Researcher: How does an antibody grip a surface where acidic helices and loops lie beside strands that mix positive charges with greasy side chains? That is the problem posed by this site on an NFACT RNA-binding domain-containing protein from Candidatus Protochlamydia amoebophila.

The target is: MSSSKSCRTITKKQLPYREFLSSTNTKIWVGKNDKGNDWMTFALAKGSDWWLHTQDVPGSHIVIRTKKGQDPDEETLADAMQLALYNSKAKVRQEAEICMTQRKYLSRMGKNQLGKVQISKHRSVWIRFDLERYQAILKRQKLTNN

The starting Fv is: VH: QVQLVQSGAEVKKPGSSVKVSCKASGGSLSYNAVSWVRQAPGQGLEWMGWIIFRNGKTNYAQKFQGRVIITADESSNTAYMELNSLKSEDTAVYYCAKSLAYFVTLPSIRGVFPMSIWGQGTMVTVSS VL: DIVLTQTPLSLPVSLGDQASISCRSSQSLLDSDGDTWLHWYLQKPGQSPKLLIYKVSNRHSGVPDRFSGSGSGTDFTLKISRVEAEDLGVYFCSQNGRSNRFTFGAGTKLELK

Folding the sequences together gives this model.
Amino acid sequence: MSSSKSCRTITKKQLPYREFLSSTNTKIWVGKNDKGNDWMTFALAKGSDWWLHTQDVPGSHIVIRTKKGQDPDEETLADAMQLALYNSKAKVRQEAEICMTQRKYLSRMGKNQLGKVQISKHRSVWIRFDLERYQAILKRQKLTNN
Amino acid sequence: QVQLVQSGAEVKKPGSSVKVSCKASGGSLSYNAVSWVRQAPGQGLEWMGWIIFRNGKTNYAQKFQGRVIITADESSNTAYMELNSLKSEDTAVYYCAKSLAYFVTLPSIRGVFPMSIWGQGTMVTVSS
Amino acid sequence: DIVLTQTPLSLPVSLGDQASISCRSSQSLLDSDGDTWLHWYLQKPGQSPKLLIYKVSNRHSGVPDRFSGSGSGTDFTLKISRVEAEDLGVYFCSQNGRSNRFTFGAGTKLELK
């Protein structure tokens, strides 16, 4: 079957994620809700993309859209970790351990556990909220939403 | 952006100690490691050790174990390197450098990413 | 201790040349998670070192695509496809693999003929 080559235009409000740019111009996605997390992570993200989430605390899935054959740079990781913290229940504590791995190491937890994942391989980083970095992320997003 | 600013040059006698500071501005080091690296005149780079700011955990190069003490003051966003029992061969430029640290609060360790931002260097001259 | 051996120690070039620098490790730098912790730094005269390449092949922010890294296990290469004047200086490979302790190669001086 020859699939249609037409690109369906979806407004940013219909996407399962919000899109941000790192300070080095890498795309970072933040899931909007449990369904959005699942769709973004398992349908839209590629296996080499990086996934971040707060360790043992509810929050949004974060996806870094990675170039083929490249890992995220330190600035992109730092930006993505701030987004993970701010979009989680750990926001009130202003600190959290952030789990990170590639999408290919994730699987769904179960049929009725939307947005929950099993991880075969990961690393974590402890972070504190960085207001200056977070404000810079928001500023870059406003410029790209013109 | 984070910048690392080191204390000024020092002239020391053999047998004495030196303490070099490294202050960060433009951002917190709380999720970072700070390494100290030295370079003798005309020579290559020699890593001395690092400290994880949040928990104070250190890792030292074997060569400097027992002579170097690396500390951090999170409240002032400053790392320190103290080198004891100085010899003439310790004459070098001493750099601080930061990297992202991970797994620093868990029993499973990976430690640090490569050093991404460096201080300007501090010349320490050891002569009689 | 993991020893890094760089070759050549001096590399004279003309602007526009391709340059290639080798780094050999005394042990494999592949960790149990499948990452290889081999990095490249450039130190220009009178300056602090700057990170160029991390984990074999990843360009640090602001590093032009004429720089590329490759290799695996114990053998690694930094290539510059077209040398420019701002590329001159000393290149160091570095590792922080098995013990989270850094070591450096002796350096390769990239200089004009």

Modeller: All the structures and binding effects here are predictions, not measurements, and may be mistaken. H: and L: mark the antibody's heavy and light chains, each numbered sequentially, and unprefixed residues belong to the target. Initially, CDR-H3 spans the Glu74 helix and the strand around Val125, while CDR-L2 meets the loop around Asp71. Each mutant is built on, and compared with, the best design so far, the incumbent.

Researcher: What does H:R54Q + L:D31N do?

Modeller: It is predicted to leave binding about the same, so the starting design stays. In CDR-H2, glutamine keeps H:Arg54's packing on Trp126 without placing a positive charge near Arg128. In CDR-L1, L:Asp31 only grazes Arg123, and asparagine has no lasting contact. H:Lys98 gains a salt bridge to Glu75, but the pair brings no net benefit.

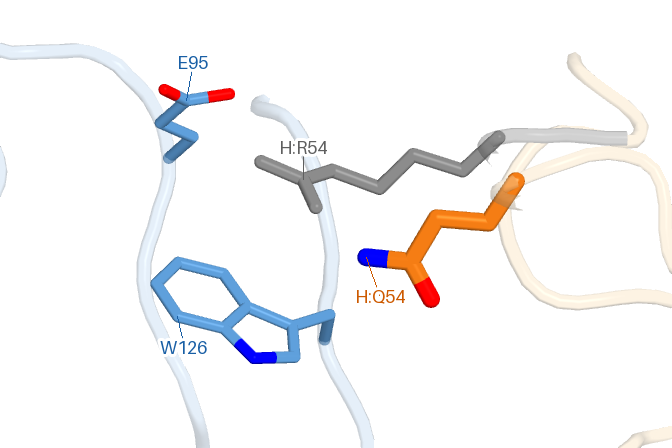
H:R54Q beside Glu95 and Trp126, with the old side chain gray, the new one orange and target residues blue. Only one of the repeated predictions is pictured each time, with dashes for its possible hydrogen bonds; the description keeps to bonds found in a majority of the models.

Researcher: And H:T105S, in CDR-H3?

Modeller: Predicted binding hardly moves, and threonine stays. It has no regular partner, and serine merely brushes Glu97. H:Leu100 loses its packing on Leu77, apparently at little cost.

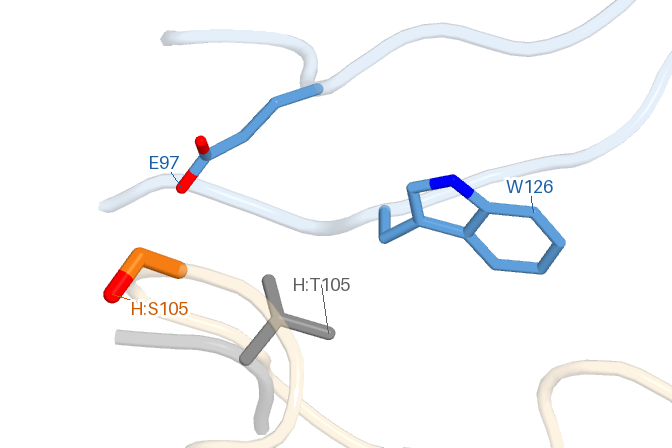
H:T105S with Glu97 and Trp126.

Researcher: What about H:A101P in the same loop?

Modeller: That is predicted to impair binding, and we keep alanine, which makes only slight contact with Val125. The mutant has no reliable pose to inspect. Proline restricts the backbone and removes its amide hydrogen, so it may distort the loop.

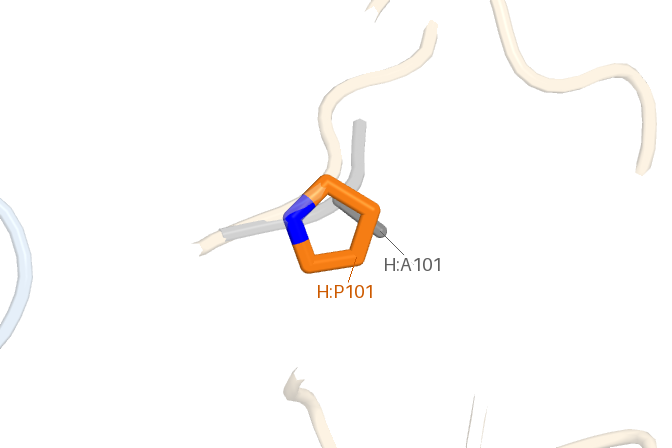
H:A101P, with no target residue near enough to draw.

Researcher: How does L:K55Y fare in CDR-L2?

Modeller: It is predicted to impair binding severely and is discarded. L:Lys55 lies against Asp71 and forms a salt bridge with it. The mutant cannot be placed with confidence, but replacing a flexible cation with a neutral ring plausibly removes an important anchor on this acidic loop.

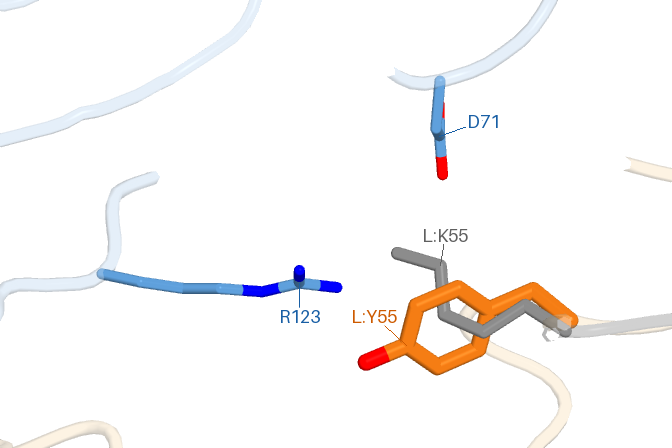
L:K55Y with Asp71 and Arg123.

Researcher: Take H:R54F + L:N58K next.

Modeller: This pair is predicted to impair binding greatly, so neither is kept. H:Arg54 rests on Trp126, while L:Asn58 fits against Gln70 and Asp71 and hydrogen-bonds to the Asp71 backbone. Lysine might be too long for that fit, despite its attractive charge. With no dependable pose and both changes made together, I cannot assign the blame.

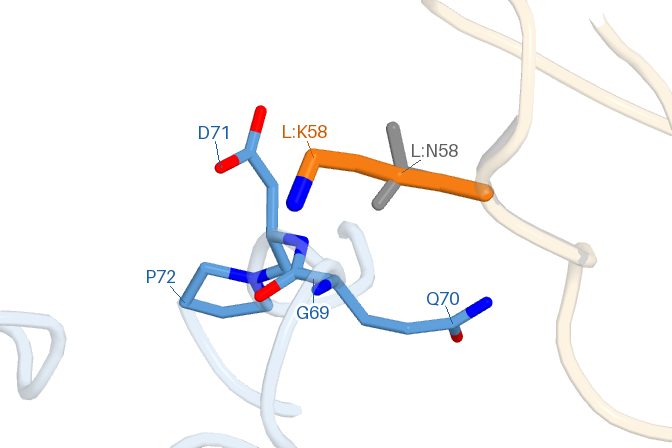
L:N58K, overlaid on the earlier design's pose, with Gly69, Gln70, Asp71 and Pro72.

Researcher: What happens with L:D33W in CDR-L1?

Modeller: Binding is predicted to be essentially unchanged, and aspartate remains. Tryptophan gives up the salt bridge to Arg123, keeps the backbone hydrogen bond and packing with Lys121, and spreads onto His122 and Arg123. The broader contact may offset the lost charge pair.

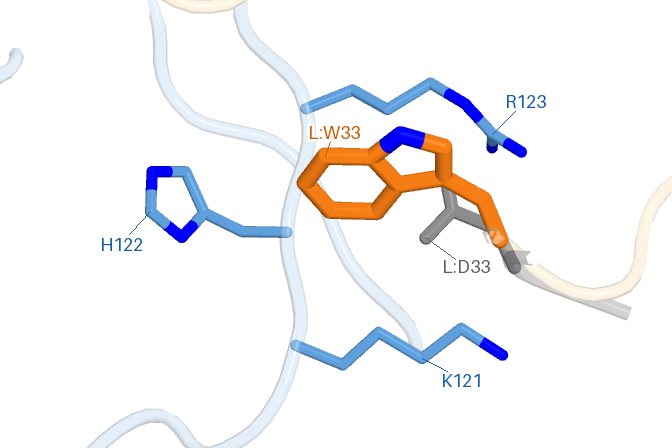
L:D33W with Lys121, His122 and Arg123.

Researcher: And H:Y31F + L:S57Q?

Modeller: The prediction is a draw, so the incumbent holds. In CDR-H1, H:Tyr31 lies on Trp126 and Ile127, whereas phenylalanine lies on Ile127 and Arg128. In CDR-L2, glutamine preserves serine's backbone hydrogen bond to Gln70 and adds a bond to the Gly69 backbone. The H:Lys98 bridge to Glu75 appears again, yet these extra polar contacts yield no clear gain.

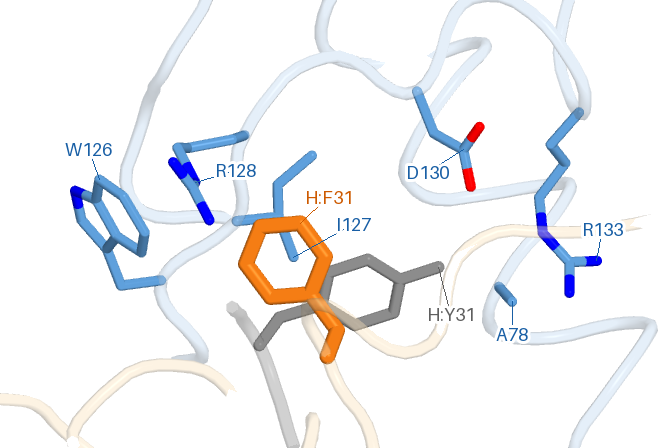
H:Y31F with Trp126, Ile127, Arg128 and Asp130 among its neighbours.

Researcher: What comes of H:S30R + H:L106T?

Modeller: No appreciable difference in binding is predicted, and neither is adopted. H:Ser30 scarcely reaches Arg128; arginine packs against it but brings like charges together. In CDR-H3, threonine loses H:Leu106's packing on Glu97 and just skims His122. Meanwhile, H:Tyr102 gains a hydrogen bond to Arg123 and H:Val104 settles against that residue, so gains and losses may cancel.

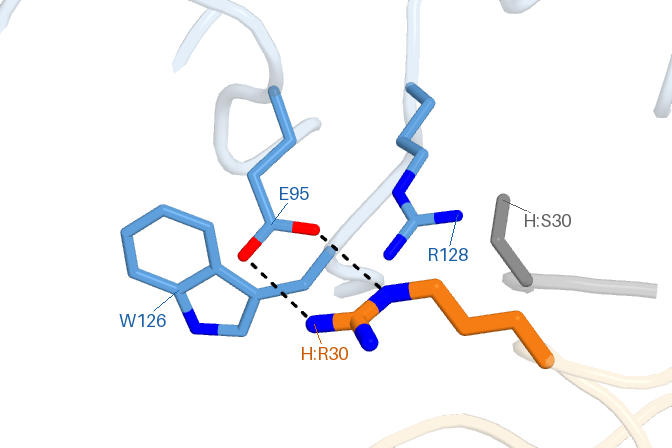
H:S30R with Glu95, Trp126 and Arg128.

Researcher: What does H:Y102L do in CDR-H3?

Modeller: It is predicted to improve binding and becomes the incumbent. Tyrosine lies across Arg123 and Val125, while leucine contacts just Val125, a good nonpolar match. The loop also realigns: H:Phe103 now pairs backbone to backbone with Trp126 instead of Ser124, and H:Arg110 hydrogen-bonds to the Ser124 backbone. H:Lys98 adds the Glu75 bridge, although H:Leu100 leaves Leu77 and Met81, and H:Arg54 leaves Trp126. I infer that the smaller side chain lets the loop sit better along the strand.

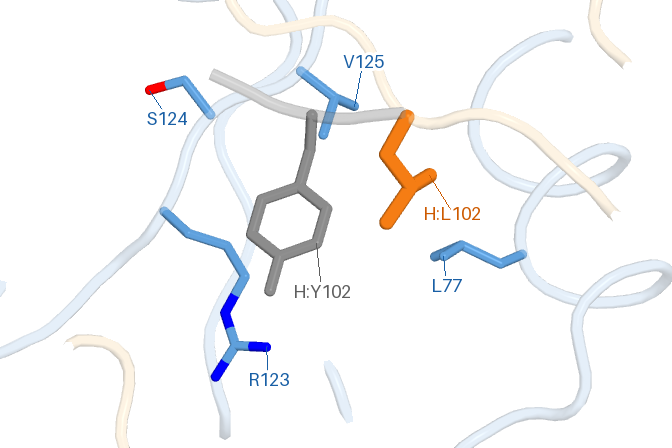
H:Y102L with Leu77, Arg123, Ser124 and Val125.

Researcher: On that background, what about L:N100G in CDR-L3?

Modeller: The change is predicted to impair binding, so asparagine stays. Neither residue has a persistent target contact. However, H:Phe103 loses its backbone pairing and packing with Trp126, and H:Leu106 also comes off that ring, while L:Asp33 gains a backbone hydrogen bond to Lys121. Glycine's flexibility may weaken the support that CDR-L3 gives CDR-H3.

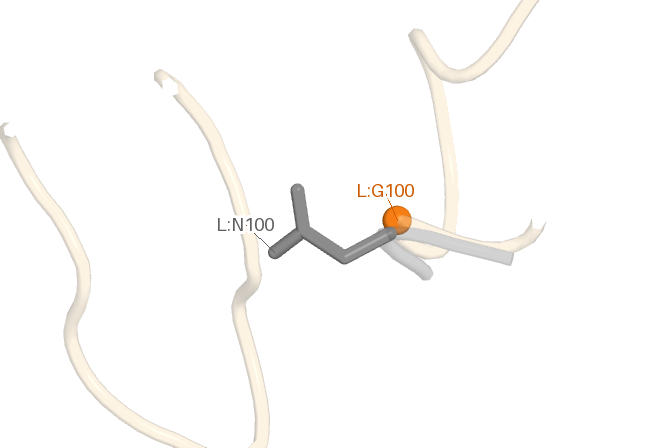
L:N100G, with no target residue close enough to show.

Researcher: And H:S116G, at the base of CDR-H3?

Modeller: Here the substitution is predicted to impair binding, and serine is retained. Its hydroxyl suits the Glu74 carboxylate, and glycine loses that hydrogen bond without making another contact. The missing bond is the simplest explanation, though a looser backbone could contribute.

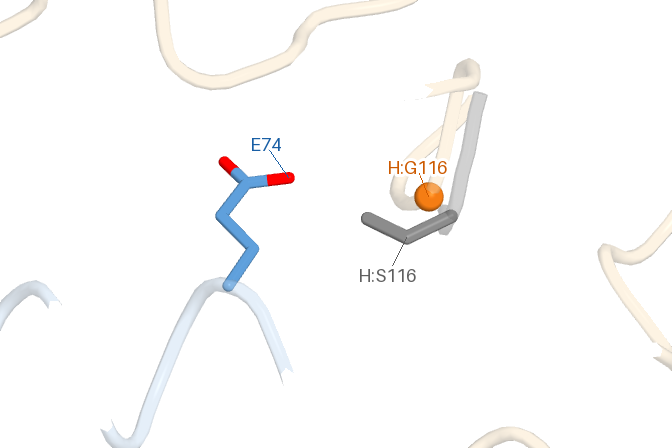
H:S116G with Glu74.

Researcher: How about H:F103L?

Modeller: Leucine there is predicted to impair binding and is not carried forward. Phenylalanine packs on Trp126 and pairs with its backbone, whereas leucine slips back to Arg123 and Ser124, pairing with the latter. H:Leu106 loses Trp126, H:Arg110 loses Ser124 and H:Lys98 loses Glu75. H:Arg54 regains Trp126, and H:Ser30 and H:Glu74 engage Arg128, but that seems insufficient. The aromatic ring probably helps hold the newer alignment.

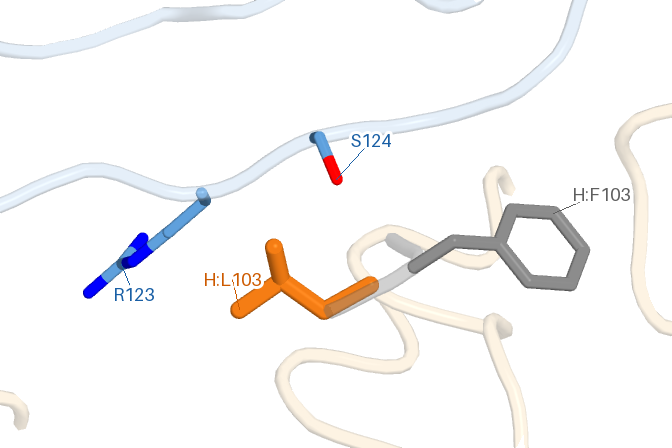
H:F103L with Arg123 and Ser124, with the old binder overlaid on the new pose.

Researcher: What is the result of H:R54I + H:V104K?

Modeller: Together they are predicted to improve binding, and both enter the new incumbent. H:Arg54 presses against the similarly charged Arg128, while neutral isoleucine only brushes it. In CDR-H3, lysine, like valine before it, makes marginal contact with Glu97 and Trp126. Elsewhere, H:Tyr31 gains packing on Asp130, and H:Leu100 on Ala78. Relieved repulsion could help, as could a positive charge near Glu97, but neither change is tested alone, and the earlier mutant that removed this arginine for glutamine was neutral.

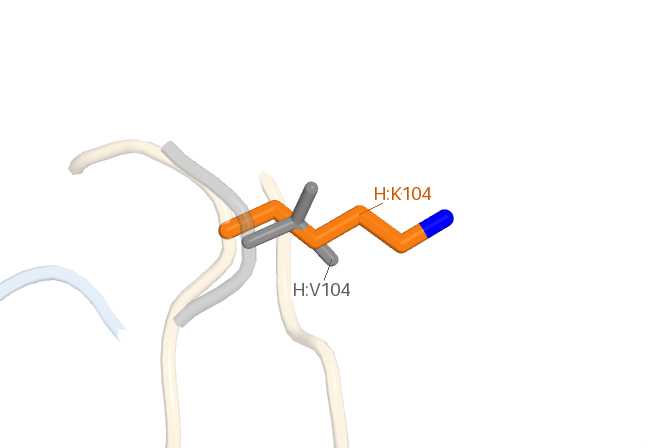
H:V104K, with no target residue within drawing range.

Researcher: What about H:F113G + L:S61A?

Modeller: That combination is predicted to impair binding sharply, and the incumbent stands. In CDR-H3, H:Phe113 covers Glu74 and Leu77, but glycine hardly reaches Glu74. In the framework, alanine keeps only a trace of L:Ser61's contact with Thr24. H:Ser116 also loses its bond to Glu74, while H:Tyr31 gains one to the Phe129 backbone. I suspect the missing ring leaves the helix poorly packed, although the two effects cannot be separated.

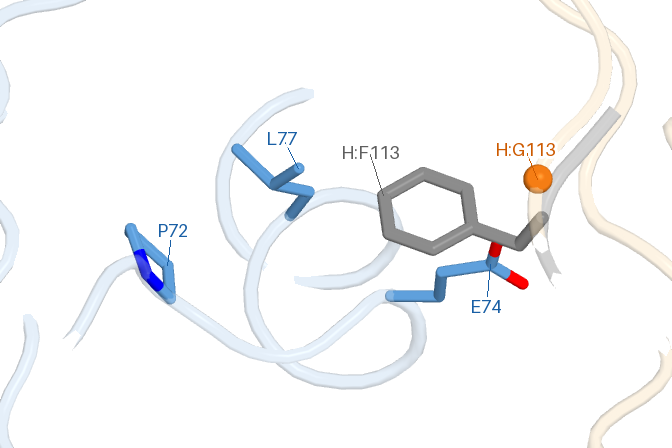
H:F113G with Pro72, Glu74 and Leu77.

Researcher: And H:Y31N?

Modeller: Predicted binding stays about level, so tyrosine is kept. Asparagine preserves the hydrogen bond to the Arg128 backbone and the packing on that residue, exchanging Asp130 for Ile127. H:Ile54 now packs on Trp126 and Arg128, and H:Glu74 bridges to Arg128. Against that, hydrogen bonds are lost from H:Ser28 to Glu132, L:Asp33 to Arg123 and L:Tyr54 to Pro72. A ring seems dispensable here.

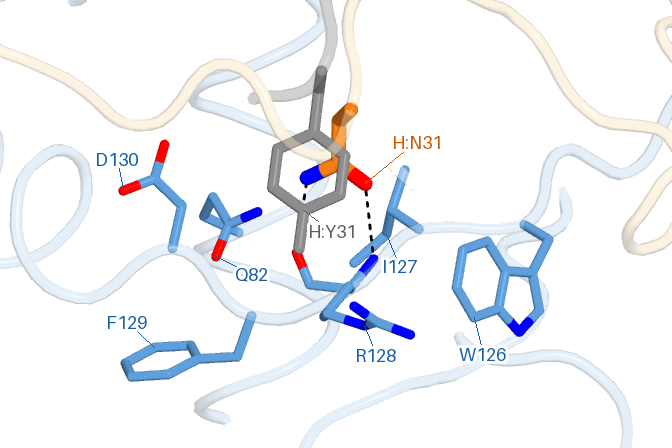
H:Y31N with Trp126, Ile127, Arg128, Phe129 and Asp130 among the surrounding residues.

Researcher: Which design is best overall?

Modeller: The one carrying H:R54I + H:Y102L + H:V104K. It is predicted to bind far better than the start, with moderate confidence in the modelled interface.

Its sequence is: VH: QVQLVQSGAEVKKPGSSVKVSCKASGGSLSYNAVSWVRQAPGQGLEWMGWIIFINGKTNYAQKFQGRVIITADESSNTAYMELNSLKSEDTAVYYCAKSLALFKTLPSIRGVFPMSIWGQGTMVTVSS VL: DIVLTQTPLSLPVSLGDQASISCRSSQSLLDSDGDTWLHWYLQKPGQSPKLLIYKVSNRHSGVPDRFSGSGSGTDFTLKISRVEAEDLGVYFCSQNGRSNRFTFGAGTKLELK

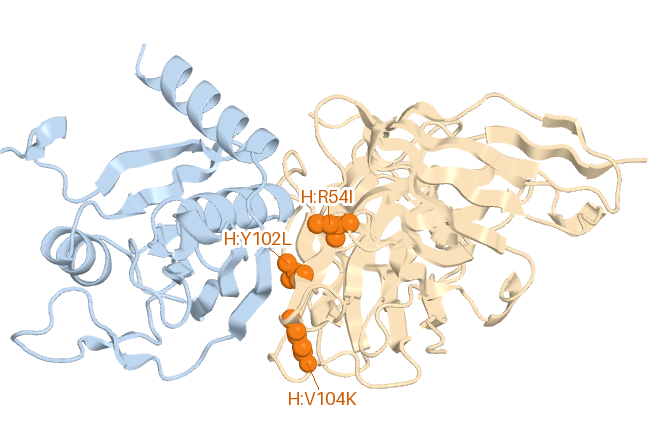
The final complex, with the target pale blue, the binder pale orange and side chains that differ from the start as orange spheres.

Researcher: So what does this target want from a binder?

Modeller: Along the strand, the predictions favor leucine over tyrosine at H:102 against Val125, and an aromatic H:Phe103 packed and backbone-paired with Trp126, supported by H:Leu106 and H:Arg110. On the helix, they favor H:Lys98 opposite Glu74 and Glu75, a hydroxyl at H:116, and hydrophobic cover from H:Leu100 and H:Phe113. The acidic loop suits a positive L:Lys55, with L:Tyr54 and L:Asn58 hydrogen-bonding to its backbone. Isoleucine at H:54 and lysine at H:104 are favored as a pair, while H:31, H:105 and L:33 tolerate the alternatives tried.

The predictions argue against proline at H:101, tyrosine at L:55, leucine at H:103, and glycine at H:116 or L:100, even though that last position has no steady target contact. They also strongly disfavor H:R54F + L:N58K and H:F113G + L:S61A, each judged only as a pair.